Mutating a Minibinder Against a HicA Family Toxin

The target was a type II toxin-antitoxin system HicA family toxin from Gelria sp. Kuro-4.

Target sequence: MPPRFRDLKRYLETHGWVLVRNTDHFYYQKVLADGTVLRTRVSHALHKEIPPGQWQAILKYQLKVTEAEFWHGPAVD

Starting binder sequence: SGEGSLSEDELLDFVEADFQEIARIAKREMEAKKRASAKFLRKLAKLEKKVRKAKKNKDVKALDKTLDELMELVA

Folding the sequences together gives this model.
């Protein structure tokens, strides 16, 4: 069952992502140690569930973590 | 705080870069699996054209929409 956008926002803020713009979406960026830049967007509709297809794409292409790491990974830089 | 550290032009670059990274990975995976369909590649090419147009027009909303469409395509 996919999370709500609020859950994604909380994850980003506890895992080293930085809010870089807040307009039509919350736009987050994470700069990895090797200089790689990861990017994702969070809808302002924080109460809504993330559509399942969108959620799988966020995990795979943007966060680059497994669902287990999303829910149970330790908070890091 | 509401706008954050990115200007409007930098935001266009942000969303474009987000799109290009997803597209790059998805295209590489389809080619590596020898399962690239002509339909997928045509849809991706149309989205890439929309990205170029939205970027030229400095239209963040259109660029965000196109990224949404890509994320649906690769879902």
């Amino acid at each position: 069952m996919p999370p709500r956008f609020r859950d994604l926002k909380r994850y980003l803020e506890t895992h080293g992502w930085v809010l870089v713009r807040n307009t039509d979406h919350f736009y987050y960026q994470k700069v990895l140690a090797d200089g790689t830049v990861l990017r994702t967007r969070v809808s302002h509709a924080l109460h809504k569930e993330i559509p399942p297809g969108q959620w799988q794409a966020i995990l795979k292409y943007q966060l680059k973590v497994t669902e287990a790491e999303f829910w149970h990974g330790p908070a890091v830089d | 705080s509401g706008e954050g550290s990115l200007s409007e032009d930098e935001l266009l670059d942000f969303v474009e870069a987000d799109f290009q990274e997803i597209a790059r990975i998805a295209k590489r995976e389809m080619e590596a699996k020898k399962r690239a369909s002509a339909k997928f590649l045509r849809k991706l090419a149309k989205l890439e054209k929309k990205v170029r147009k939205a970027k030229k027009n400095k239209d963040v909303k259109a660029l965000d929409k196109t990224l949404d469409e890509l994320m649906e395509l690769v879902a």

All structures and binding effects here were computed, and none has been tested by experiment.

The first candidate, L67M in the binder's third helix, was predicted to weaken binding. Methionine lay against target R41 as leucine had, while binder K61 fitted less closely against target D24. The more flexible side chain may have supported this patch less well.

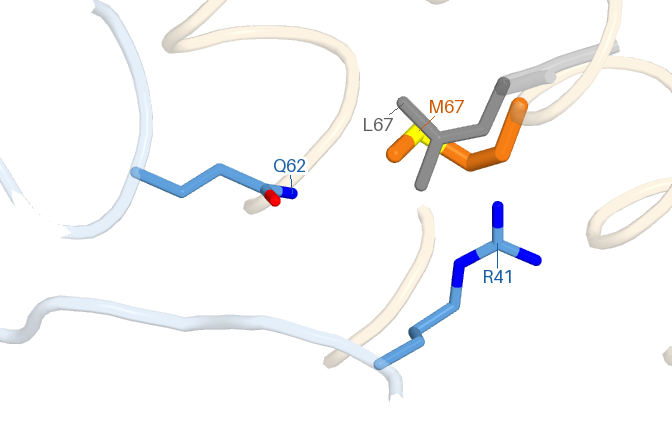
L67M near target R41 and Q62, with the old side chain in gray, the new one in orange and target residues in blue. Only one of the repeated predictions is pictured each time, with dashes for its possible hydrogen bonds; some don't hold up in repeat predictions, and the text doesn't count them.

Combining L67K with D68E was predicted to diminish binding sharply. Binder E68 kept the salt bridge to target R41, but K67 put a positive charge beside that arginine, and several first-helix contacts disappeared. Repulsion was plausible, though this candidate could not separate the mutations.

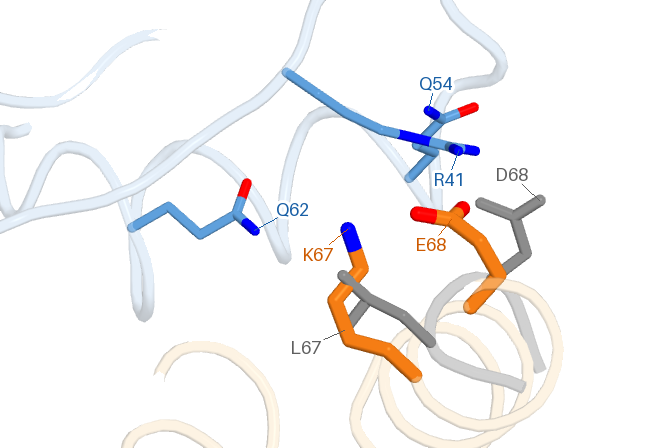
L67K and D68E with target R41, Q54 and Q62.

D18S, in the first helix, was predicted to be neutral, and the starting sequence remained the working design. Aspartate had rested against target R39 and hydrogen-bonded to Q62. Serine scarcely reached either, suggesting that those interactions were dispensable.

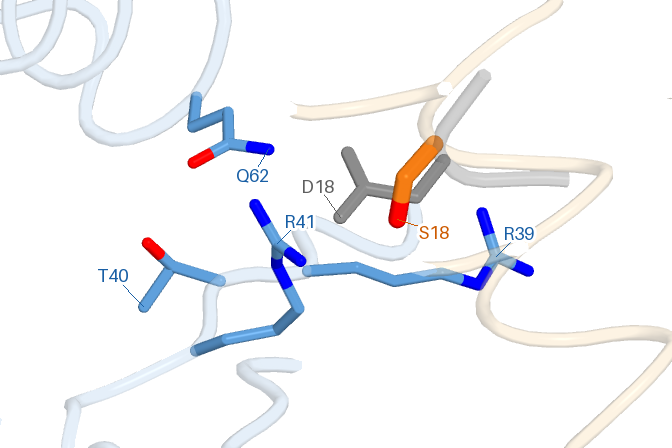
D18S with target R39, T40, R41 and Q62.

With D64F, in the third helix, the candidate came out far behind in the prediction. The aspartate had hydrogen-bonded to target H25 and Y27 and formed a salt bridge with R41. The variant could not be placed reliably on the target, perhaps because a bulky nonpolar ring could not serve this polar network.

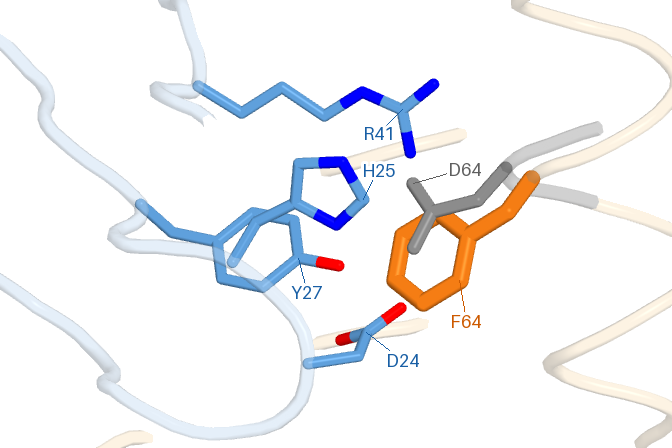
D64F with target D24, H25, Y27 and R41.

L67K alone was expected to give a weaker binder. It again replaced leucine's nonpolar contact with a like charge next to target R41, although the predicted penalty was smaller than with D68E included.

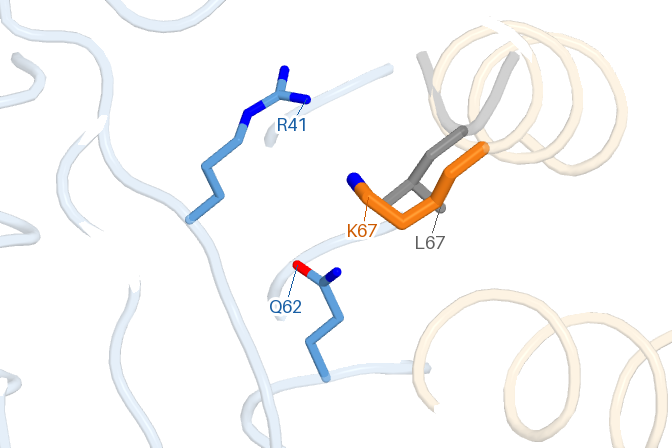
L67K with target R41 and Q62.

D68E alone was also predicted to be deleterious. Here the glutamate only grazed target R41 and Q54, losing aspartate's salt bridge, and binder K61 lost its bridge to target D24. The charge was unchanged, so side-chain length probably mattered. Both mutations of the earlier pair thus carried a predicted cost.

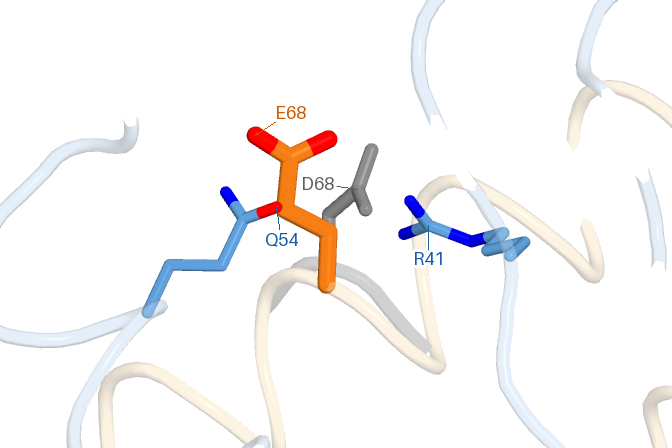
D68E with target R41 and Q54.

I25E, in the first helix, was predicted to strengthen binding. Glutamate preserved isoleucine's contact with target Y61 and took over from binder E21 as the salt-bridge partner of target K64. Binder E29 also gained a hydrogen bond to Y61. Glutamate seemed well suited, with methylene groups for the ring and a carboxylate for the lysine. This became the working design.

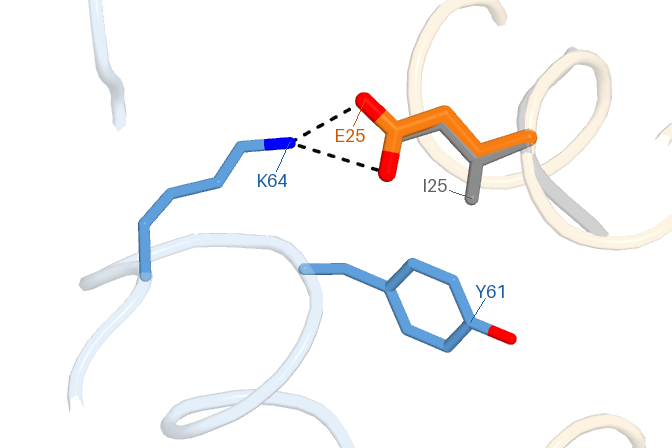
I25E with target Y61 and K64.

The reversion E25I, together with V51A in the second helix, was predicted to weaken binding greatly. Target K64 paired with binder E21 again, and E29 lost its hydrogen bond to target Y61. Position 51 made no lasting target contact, but the drop appeared larger than the reversion alone would explain, so alanine may have affected the binder's own fold.

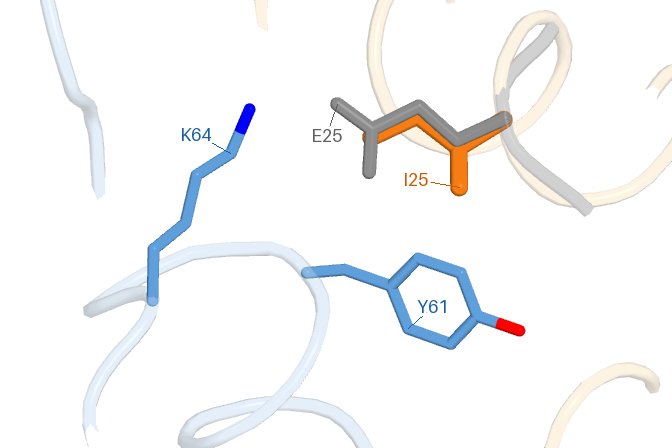
E25I with target Y61 and K64.

A candidate carrying E29H and M71K was expected to be a much weaker binder. In the first helix, E29 had engaged target K60 and Y61; in the third, M71 had nestled against target Q54, A57 and I58. No dependable binding arrangement emerged. Losing an acid or putting charge on a largely nonpolar patch could each have contributed.

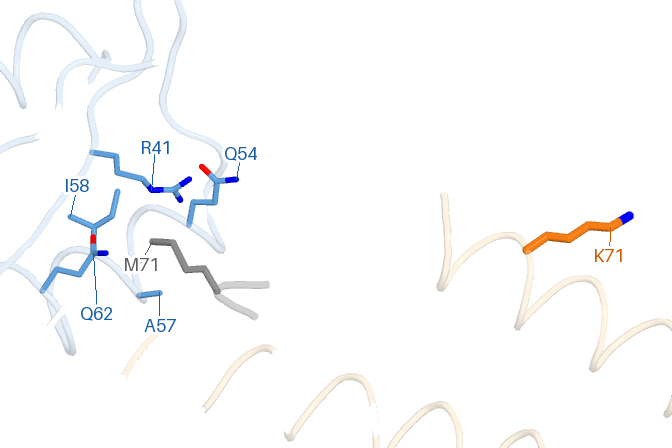
M71K, with the variant overlaid on the earlier design's pose, near target R41, Q54, A57, I58 and Q62.

E25V came out behind in the prediction. Valine still touched target Y61 but could not form a salt bridge with K64, and binder E29 again lost its hydrogen bond. As with isoleucine, nonpolar contact alone seemed to offer less than glutamate did.

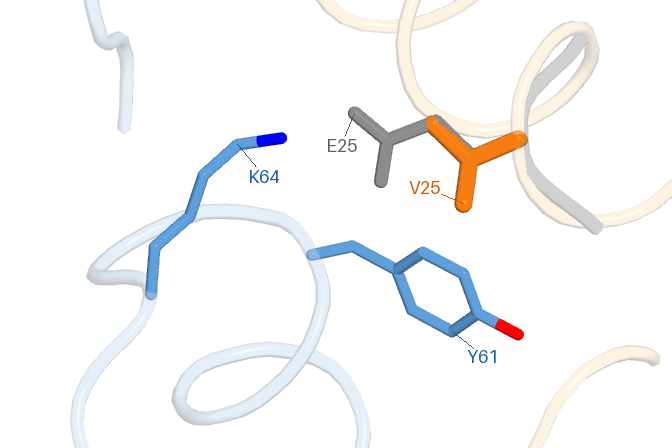
E25V with target Y61 and K64.

Pairing L6D with D18E was predicted to be strongly deleterious. In the binder's N-terminal loop, L6 had lain against target V20 and R21 and made backbone hydrogen bonds to them. D6 made no persistent contact, and neighboring S5 lost its backbone bond to V20. E18 kept the hydrogen bond to target Q62 and reached farther, to T40 and R41. The detached loop was the likelier cause, though neither mutation was tried alone.

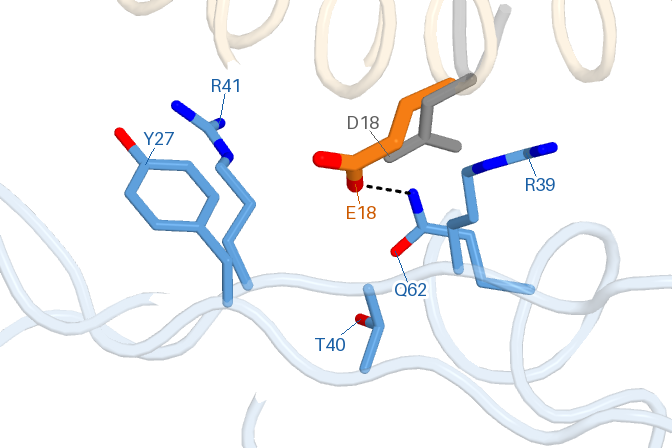
D18E with target Y27, R39, T40, R41 and Q62.

For K61P with D68N, the prediction was greatly diminished binding. These third-helix residues had formed salt bridges with target D24 and R41, respectively, and the variant's placement was uncertain. Both charges were gone and proline may have distorted the helix, but the effects could not be separated.

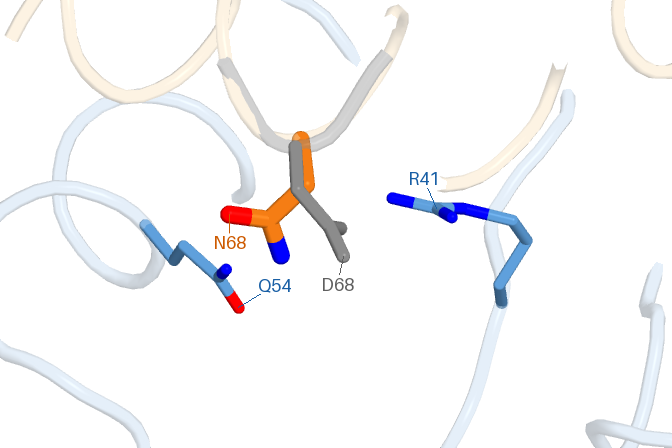
D68N, with the variant overlaid on the earlier design's pose, near target R41 and Q54.

D18Y with M71P fell far behind in the prediction. Tyrosine spread across target R39, T40, R41 and Q62, hydrogen-bonding to T40 instead of Q62. Proline kept methionine's contacts with target Q54 and A57 but lost I58. A disrupted third helix was one possible cause and an oversized residue at 18 another.

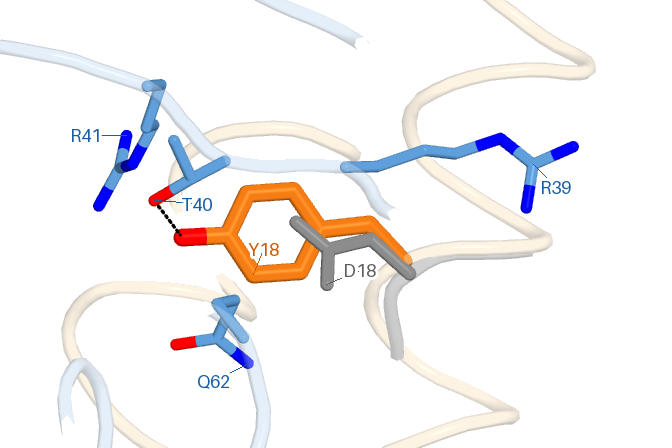
D18Y with target R39, T40, R41 and Q62.

V15I, in the first helix, was predicted to weaken binding substantially. Both side chains rested against target Y27, and the contacts did not explain the drop. There may have been little room for the extra carbon.

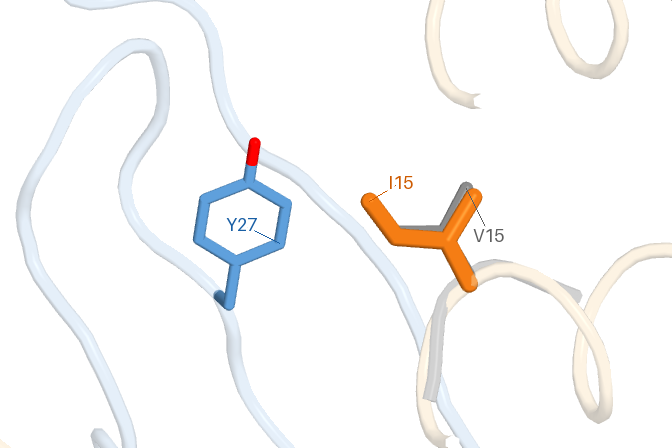
V15I with target Y27.

The charge reversal E29K was expected to produce a far weaker binder. Glutamate's salt bridge to target K60 and hydrogen bond to Y61 gave way to a lysine pressed against K60. This single mutation suggested that the position needed an acid.

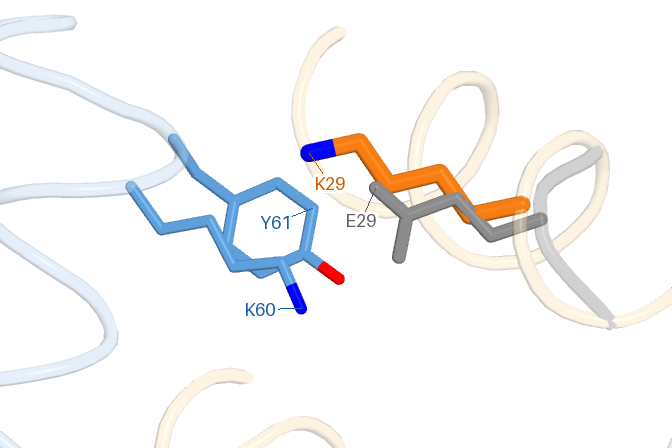
E29K with target K60 and Y61.

Together, S5I and K49R were predicted to boost binding. In the N-terminal loop, isoleucine kept serine's backbone hydrogen bond to target V20 and added nonpolar contact with that valine. Position 49, in the second helix, had no sustained target contact with either residue. The new packing was a plausible explanation, but it was not isolated, and both mutations entered the working design.

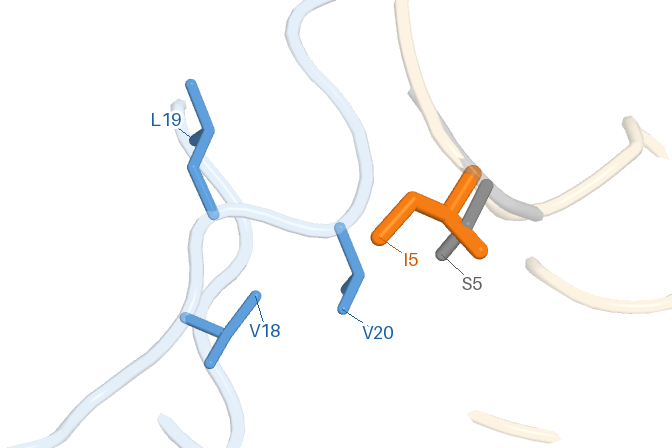
S5I with target V18, L19 and V20.

L67H was predicted to diminish binding severely. Histidine stayed against target R41 and even added a hydrogen bond to it. With methionine and lysine also behind in the predictions, leucine's shape and nonpolar character appeared to matter more than an extra polar interaction.

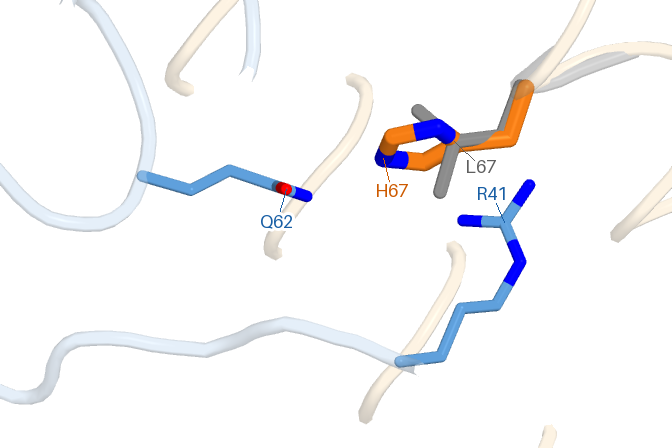
L67H with target R41 and Q62.

E16D, in the first helix, came out ahead in the prediction and joined the working design. Neither acid made a lasting contact with the target, so the interface offered no explanation.

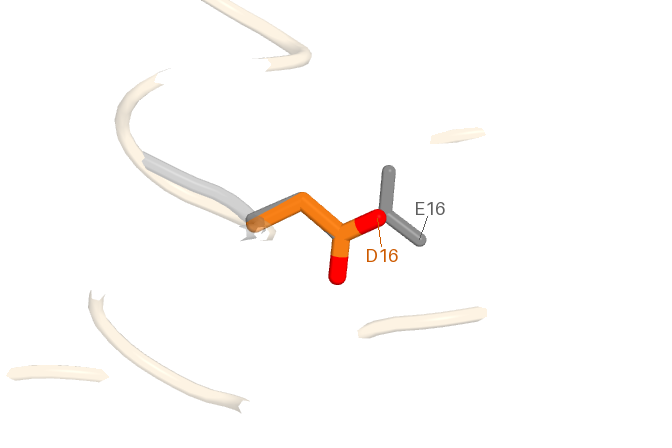
E16D, with no target residue close enough to be drawn.

The best design overall carried S5I, E16D, I25E and K49R. It was predicted to bind far more strongly than the starting design, with a confidently modeled interface.

Final binder sequence: SGEGILSEDELLDFVDADFQEIAREAKREMEAKKRASAKFLRKLAKLERKVRKAKKNKDVKALDKTLDELMELVA

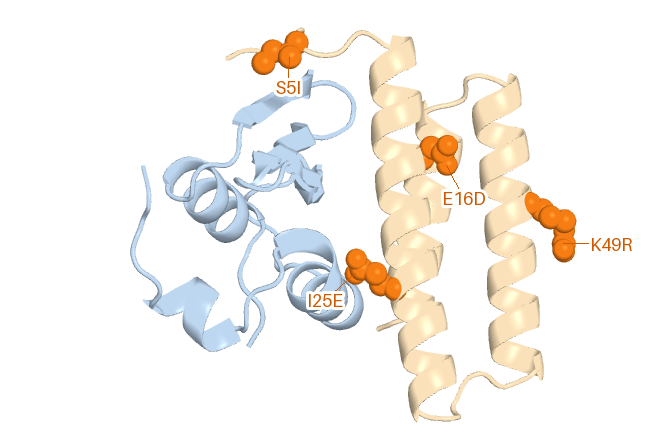
The final complex, with the target in pale blue, the binder in pale orange and side chains differing from the start as orange spheres.

The predictions favored a binder whose N-terminal loop paired through its backbone with the target strand at V20 to N22, with nonpolar side chains at binder positions 5 and 6, although both were changed only alongside other mutations. In the first helix, valine was preferred to isoleucine at 15, against target Y27, where binder L11 and F14 also sat without being varied. Glutamates at 25 and 29 suited target K60, Y61 and K64, while position 18 tolerated serine.

In the third helix, the predictions favored aspartates at 64 and 68 and leucine at 67, all gathered around target R41. Binder M71 against target A57 and I58, and binder K61 opposite target D24, looked worth keeping on less direct evidence. The changes to avoid were positive charge beside target R41 or K60, extra bulk or length at 15, 64 or 68, and probably proline in the third helix or an acid at 6.